The target is a peptidylprolyl isomerase from the fungal family Aspergillaceae: MGVTKQTISPGNGTDFPNPGSMCAIDYTGALYDPSRADNHFMGKEFDSSRSRGPLEVNIGIGKVIKGWDQGVLQMSLGERAILTISSDSAYGQRGFAGLIPAHSDLVFDCHLVSIDGKSI

We start from this 89-residue minibinder: DIEGQSFDVQLANLLEVVEIIQEQIDAYKNGTKVPVYSHHPLLTSSVKMYAKLLKKKIKSKKQKKELKKALKEAKKLLKELKKLEKEHQ

Predicted complex (target, then binder):
């Protein structure tokens, strides 16, 4: 299993994305750090949506890393959750250009702001 | 820490991002499976981040020219990639 979801704040429990849904997501992504249990195991931050506003992207069709496709499909509208993603469901053996080392497990703090234009 | 790395290391990382963008473009054009790095926002955000870091560390005309060339290529390829992603919706 490449992704584990821990709900921080529940969503509406009724509206879930389908594969292909356009979702707006606020997130902070960090390297997994087993010494940071105090912060959901979030280590060094490599990206966030803070300065840009929510990321709008189709979910479930391979436009994002596998762990997002799998994890965000399990989130309901308005939910905030921690997604812990194994490297095989993220950037794998290659990593990403000095920001994400090879074989890195990742942790994302995600807030599902809208599904196909619907928000709460 | 990326911010503490040398100009040459940071430039190499920016050029790796440029290579990843080109690989995604090639995959779209050739009809092959798009690589796992198709998450376009990280490509764009990393180019912007490395541009800021590299500009702070320029010490020579050679370095300035290298950065300008890399950024010109990155911007060109990001525009092309965005067009291709739109066409594949």
């Amino acid at each position: 299993m490449g992704v584990t979801k821990q709900t921080i704040s529940p969503g509406n429990g009724t509206d879930f994305p389908n594969p292909g849904s356009m979702c707006a997501i606020d997130y902070t992504g960090a390297l997994y750090d087993p010494s940071r249990a105090d912060n959901h195991f979030m280590g060094k931050e490599f990206d966030s949506s803070r300065s840009r506003g929510p990321l709008e992207v189709n979910i479930g069709i391979g436009k994002v890393i596998k762990g997002w496709d799998q994890g965000v499909l399990q989130m309901s509208l308005g939910e905030r959750a921690i997604l812990t993603i194994s490297s095989d469901s993220a950037y794998g053996q290659r990593g990403f250009a000095g920001l994400i080392p090879a074989h890195s497990d990742l942790v994302f703090d995600c807030h599902l702001v809208s599904i196909d234009g619907k928000s709460i | 820490d990326i911010e503490g790395q040398s100009f040459d290391v940071q430039l190499a990382n920016l050029l790796e991002v440029v290579e990843i963008i080109q690989e995604q473009i090639d995959a779209y054009k050739n009809g092959t499976k798009v690589p796992v790095y198709s998450h376009h926002p990280l490509l764009t955000s990393s180019v912007k981040m490395y541009a800021k870091l590299l500009k702070k560390k320029i010490k020579s005309k050679k370095q300035k020219k290298e950065l300008k060339k890399a950024l010109k290529e990155a911007k060109k390829l990001l525009k092309e990639l965005k067009k291709l992603e739109k066409e594949h919706q």

The site spans target strand residues Y27, F46, D47 and L55, along with loops carrying R52, I61 to I65 and A90 to I100. Every structure and binding outcome here is computed, and none is measured in an assay. Each step mutates the best design so far, and only an improvement is carried forward.

We begin with L42M+S46T, in the binder's second helix. L42 rests against target D47, Y91 and F96, and S46 against that same F96. The predicted consequence for complex formation is a gain. M42 now touches target F46, D47 and F96, while T46 stays on F96. Binder E16 gains a hydrogen bond to the target's A97 backbone, and binder H39 gains one to target Y27. A flexible methionine and an extra methyl group may fit this aromatic surface better, though we cannot divide the credit. Both mutations are carried forward.

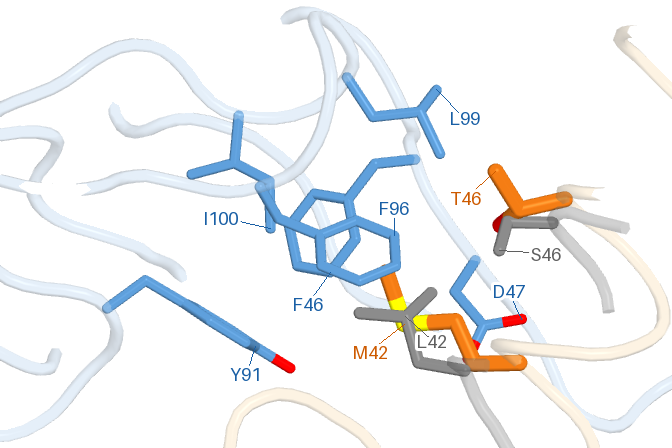
L42M+S46T beside target F46, D47, Y91 and F96, with old side chains gray, new ones orange and target residues blue. Dashes in these pictures mark polar contacts in a single prediction; the text counts only contacts that most of the models share.

Next is E19Q, in the first helix, where the glutamate only grazes target R94. The thing to know about E19Q is that it leaves the modelled interaction about the same. Glutamine also just brushes R94, so the charge probably contributes little in this arrangement.

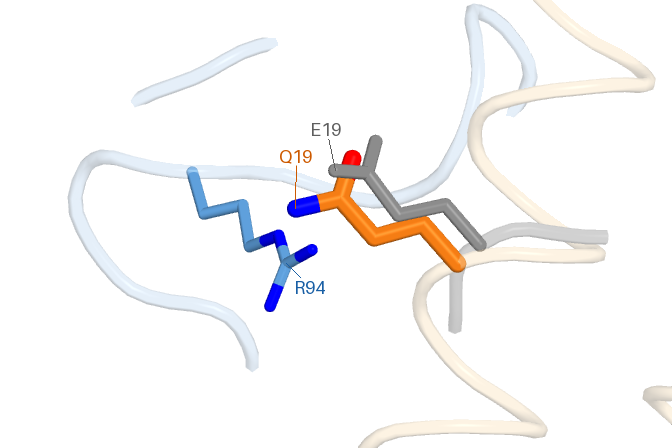
E19Q near target R94.

V36L takes us to the loop before the second helix, where valine lies against target K63 and V64. Predicted affinity is flat. Leucine touches target G62 and K63 instead, and binder H39 loses its bond to target Y27 at no apparent net cost.

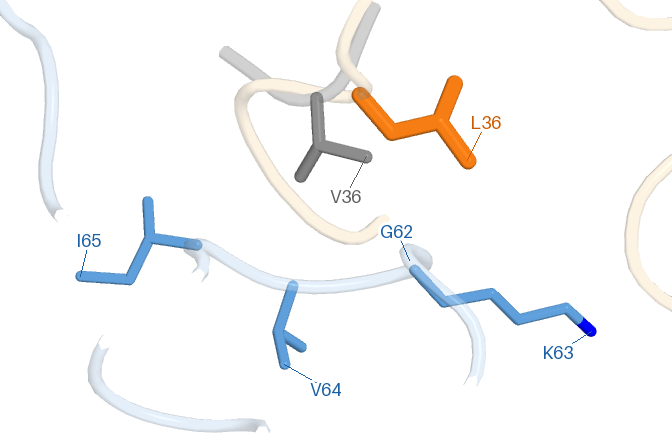
V36L with target G62 through I65.

Now I2T, near the binder's amino terminus, where isoleucine sits on target G98 and L99. For complex formation, the computed result is a loss. Threonine keeps G98 but lets go of L99, plausibly because a smaller, more polar side chain is a poorer partner for leucine.

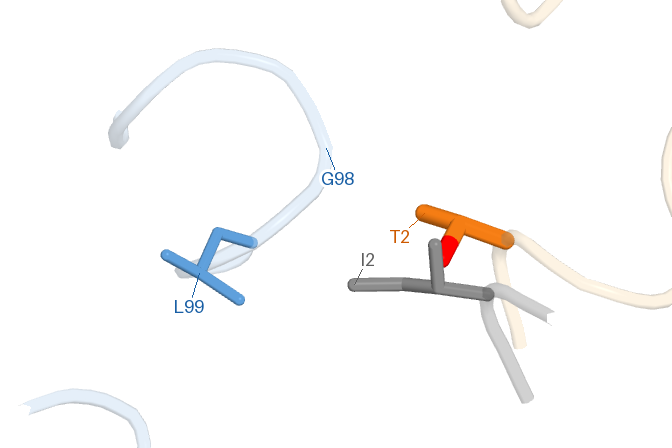
I2T beside target G98 and L99.

Consider E16L+Q89M. In the first helix, E16 touches target A97 and bonds to its backbone, while the terminal Q89 skims target K63. The pair leaves the predicted interaction much as it was. L16 still touches A97 without the hydrogen bond, and M89 settles on target M22. Either both changes matter little or they offset each other.

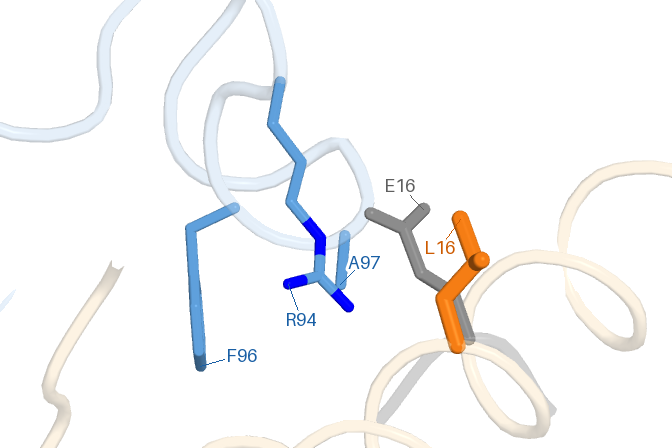
E16L with target R94, F96 and A97.

With I2V we return to the isoleucine on target G98 and L99. The affinity prediction holds level. Valine hardly reaches either residue, so contact alone does not explain why it fares better than threonine. The two are similar in size, which suggests that staying nonpolar is what counts.

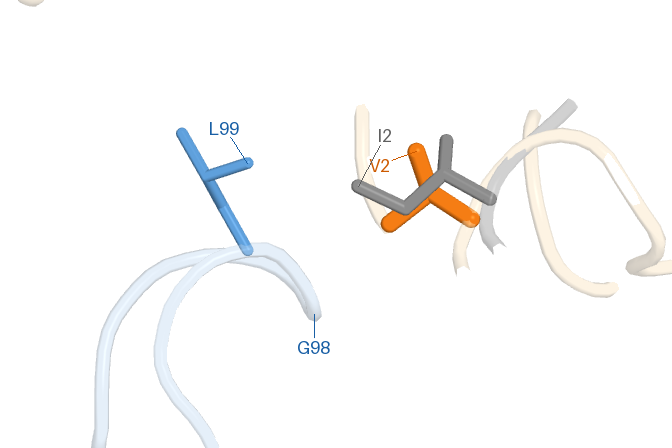
I2V next to target G98 and L99.

M42K replaces the second-helix methionine that lies among target F46, D47 and F96. Its expected effect on complex formation is a large loss. Lysine leaves both aromatic rings and only grazes D47, despite their opposite charges. Binder H39 and P41 also lose target Y27 and R52, respectively. The likely problem is the cost of burying a charge in a largely hydrophobic spot.

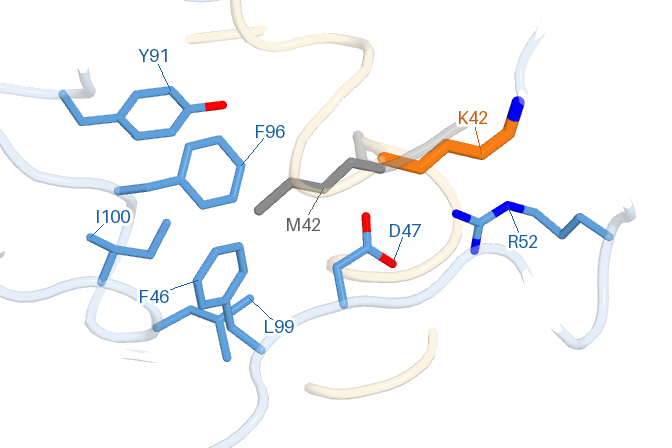
M42K among target F46, D47, R52 and F96.

The next step is E19Y+Y37Q. E19 sits at the fringe of target R94, while the loop residue Y37 leans on R94, hydrogen-bonds to it, and bonds through its own backbone to target Y91. The modelled interaction is essentially unchanged. Y19 remains peripheral, but Q37 switches to target K63, V64 and I65 and bonds to the G62 backbone. This may be an even trade between two target loops.

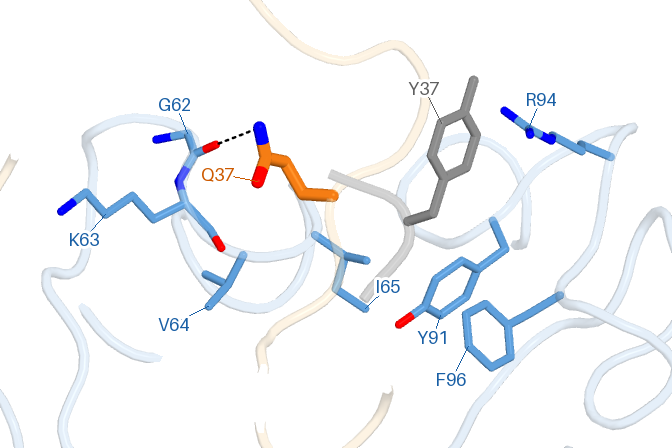
Y37Q with target G62 through I65, Y91 and R94.

E16M+E23D changes two first-helix glutamates: E16, bonded to the backbone of target A97, and E23, in a salt bridge with target R94. Predicted affinity goes down. M16 touches A97 without the hydrogen bond, and D23 keeps the bridge. The missing bond or aspartate's shorter reach could be responsible, and this step does not separate them.

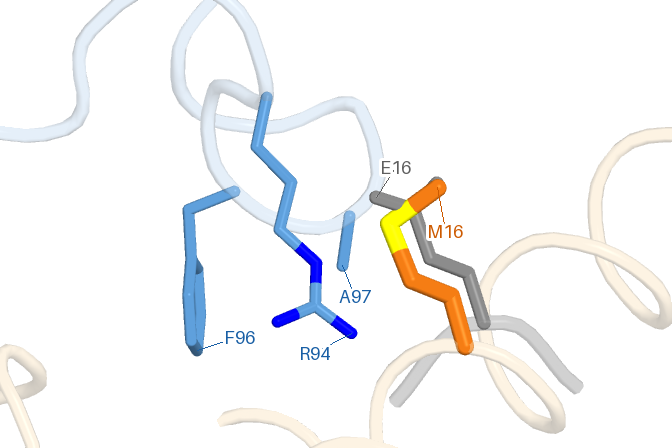
E16M beside target R94, F96 and A97.

Take Y50K, in the second helix, where tyrosine hydrogen-bonds to the backbone of target A97. The computed consequence for the complex is a large loss. Lysine also bonds to that backbone, although binder E16 no longer rests against A97. So small a change in contacts hardly explains the drop. Perhaps the rigid ring supports this part of the interface in a way a flexible, charged chain cannot.

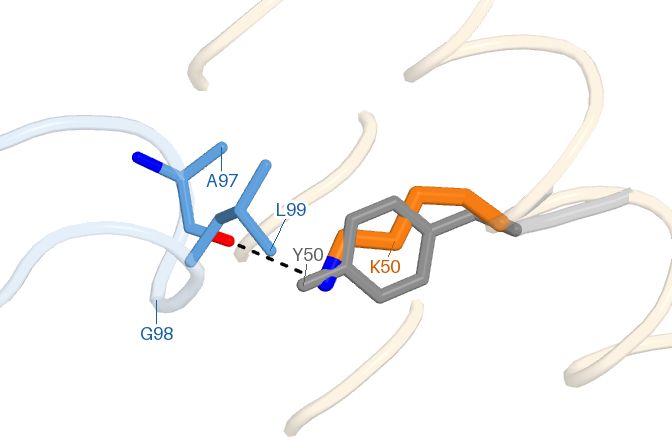
Y50K with target A97, G98 and L99.

V17I adds a carbon to a first-helix valine that just brushes target F96 and A97. What to know here is that the predicted interaction stays put. Isoleucine makes fuller contact with A97, apparently too small an addition to matter.

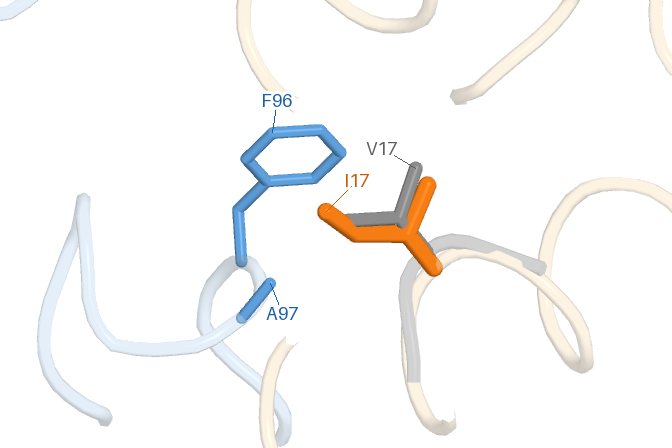
V17I near target F96 and A97.

One helical turn away is N13E, where asparagine rests on target A97. Modelled affinity falls. Glutamate keeps that contact and adds a hydrogen bond to the target's G98 backbone, but binder E16 loses its bond to A97. A second negative charge so close to E16 may unsettle it.

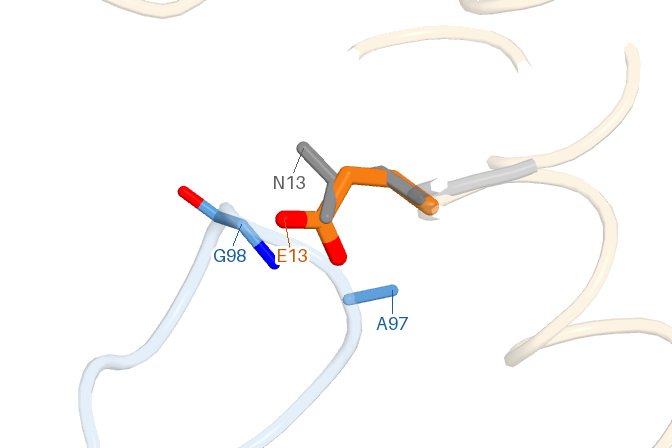
N13E beside target A97 and G98.

Back in the second helix, S45R replaces a serine that scarcely reaches target D47 and R52. For complex formation, the prediction is a large loss. Arginine forms a salt bridge with D47 and a hydrogen bond to target Y27, but it also presses against the positively charged R52. Meanwhile binder H39, P41 and M42 lose their respective contacts with target Y27, R52 and D47. Repulsion and crowding probably outweigh the new bonds.

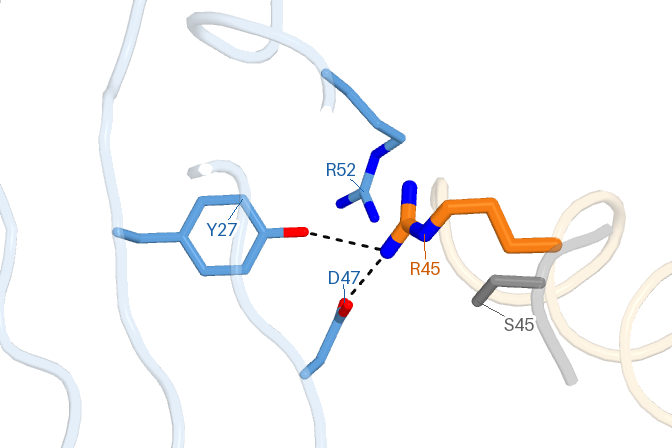
S45R among target Y27, D47 and R52.

N13V revisits the first-helix asparagine on target A97. This mutation is predicted to weaken the interaction. Valine still touches A97, but binder E16 loses its hydrogen bond there, and binder I2 comes away from target G98 and L99. Branching close to the backbone may shift how the neighbouring residues meet this loop.

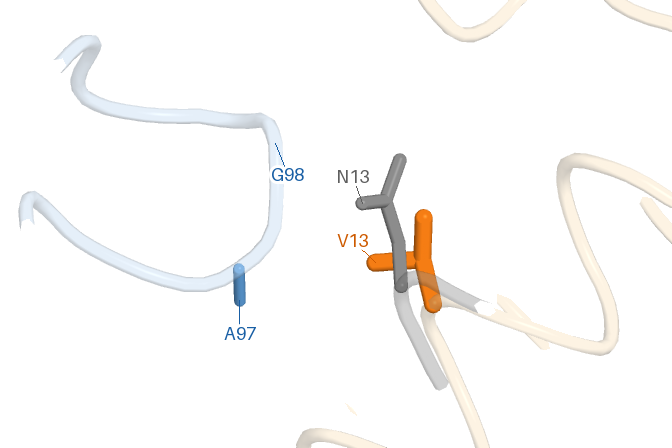
N13V with target A97 and G98.

V36F puts a ring in place of the loop valine that touches target K63 and V64. Computed affinity is about level. Phenylalanine keeps only K63. Taken with the leucine result, this suggests a position that has room for larger hydrophobic groups but gains nothing from them.

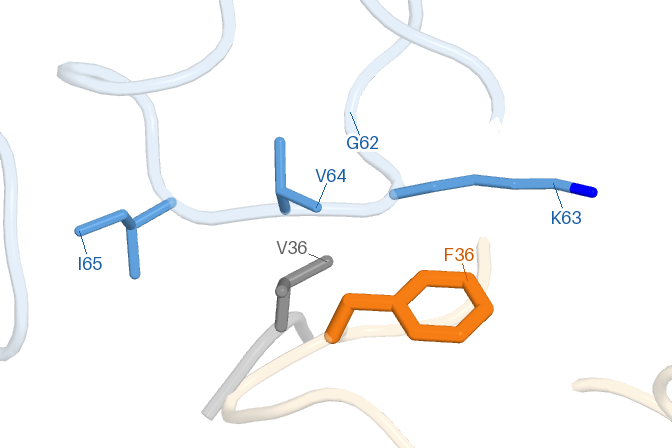
V36F alongside target G62 through I65.

In the same loop, H39N changes a histidine that bonds to target Y27 and lies on target L55. The expected consequence for the complex is no real difference. Asparagine keeps L55 and gives up the bond, another sign that this bond is dispensable.

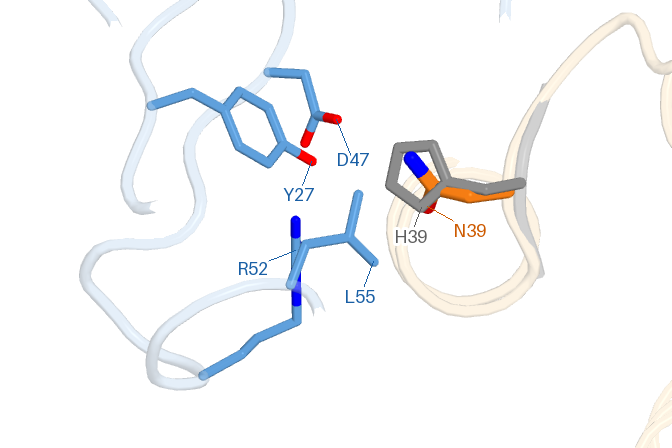
H39N with target Y27, D47, R52 and L55.

Now N13Y, again at the asparagine resting on target A97. It leaves the modelled interaction about where it was. Tyrosine covers target A97 and G98, and binder E16 keeps the bond it lost with N13E and N13V. Leaving the neighbours undisturbed may be what matters, although E16L+Q89M warns us against crediting that bond alone.

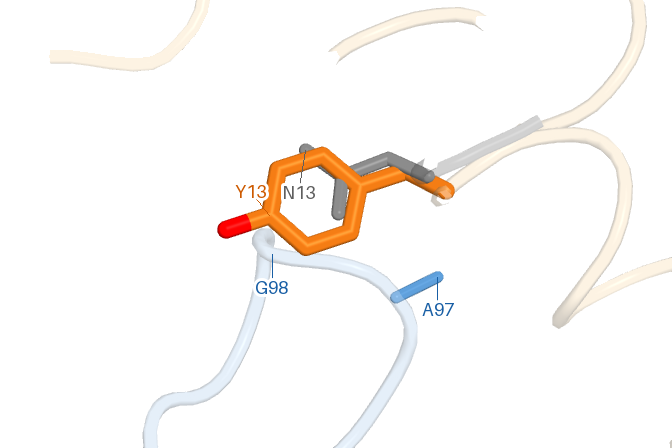
N13Y near target A97 and G98.

I2Q brings us back to the isoleucine lying on target G98 and L99. The predicted consequence for complex formation is a loss. Glutamine hydrogen-bonds to the G98 backbone but gives up the snug contact with both residues, while binder Y37 settles against target Y91. As with threonine, a polar side chain seems to suit this spot less well than a nonpolar one, even when it finds a bond to make.

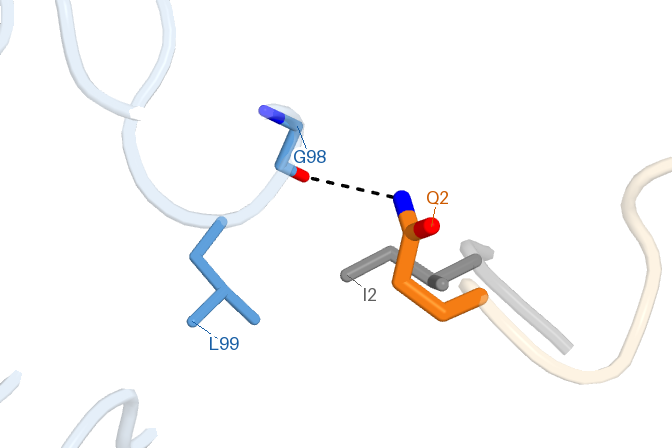
I2Q beside target G98 and L99.

Y37P changes the loop tyrosine that touches and bonds to target R94, and whose backbone bonds to target Y91. Predicted affinity goes up. Proline lies against target G62, K63 and V64, binder E19 gains a salt bridge with R94, and binder K33 bonds to the backbone of target I61. Glutamine reached the same target loop in E19Y+Y37Q without a gain, so proline's stiffening of the backbone, or having E19 available for R94, may make the difference. This mutation is carried forward.

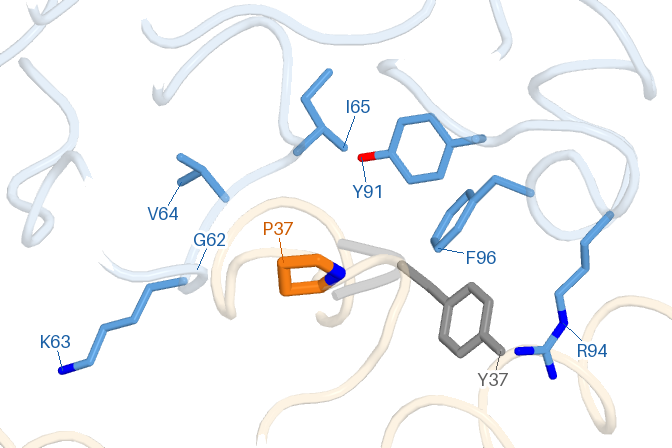
Y37P with target G62 through I65, Y91 and R94.

The best design overall carries L42M+S46T+Y37P. It is predicted to bind far better than the start, with a confidently modelled interface, and here is its sequence: DIEGQSFDVQLANLLEVVEIIQEQIDAYKNGTKVPVPSHHPMLTSTVKMYAKLLKKKIKSKKQKKELKKALKEAKKLLKELKKLEKEHQ

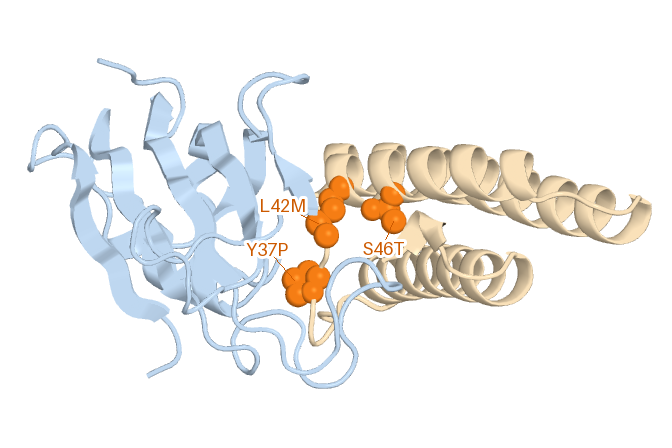
The whole final complex, with the target pale blue, the binder pale orange and the side chains of L42M+S46T+Y37P as orange spheres.

So what does this target want from a binder? The predictions favor an uncharged, largely hydrophobic surface around target F96, supplied by binder I20, M42, L43 and T46, with the methionine also reaching target F46. Along target A97 to L99, they favor keeping tyrosine at binder position 50, isoleucine or valine at 2, and asparagine or tyrosine at 13. Glutamates at binder positions 16, 19 and 23 pair with target R94 in the best model, and proline at binder position 37 is preferred against target G62 to V64. Binder positions 17, 36 and 39 tolerate the replacements we have seen, without benefit.

The predictions weigh most heavily against lysine at binder positions 42 and 50, and arginine at 45, beside target R52. They also disfavor polar side chains at binder position 2, glutamate or valine at 13, and the pair E16M+E23D. In these models, a new hydrogen bond or salt bridge is no guarantee of a gain, especially when it costs the contacts around it.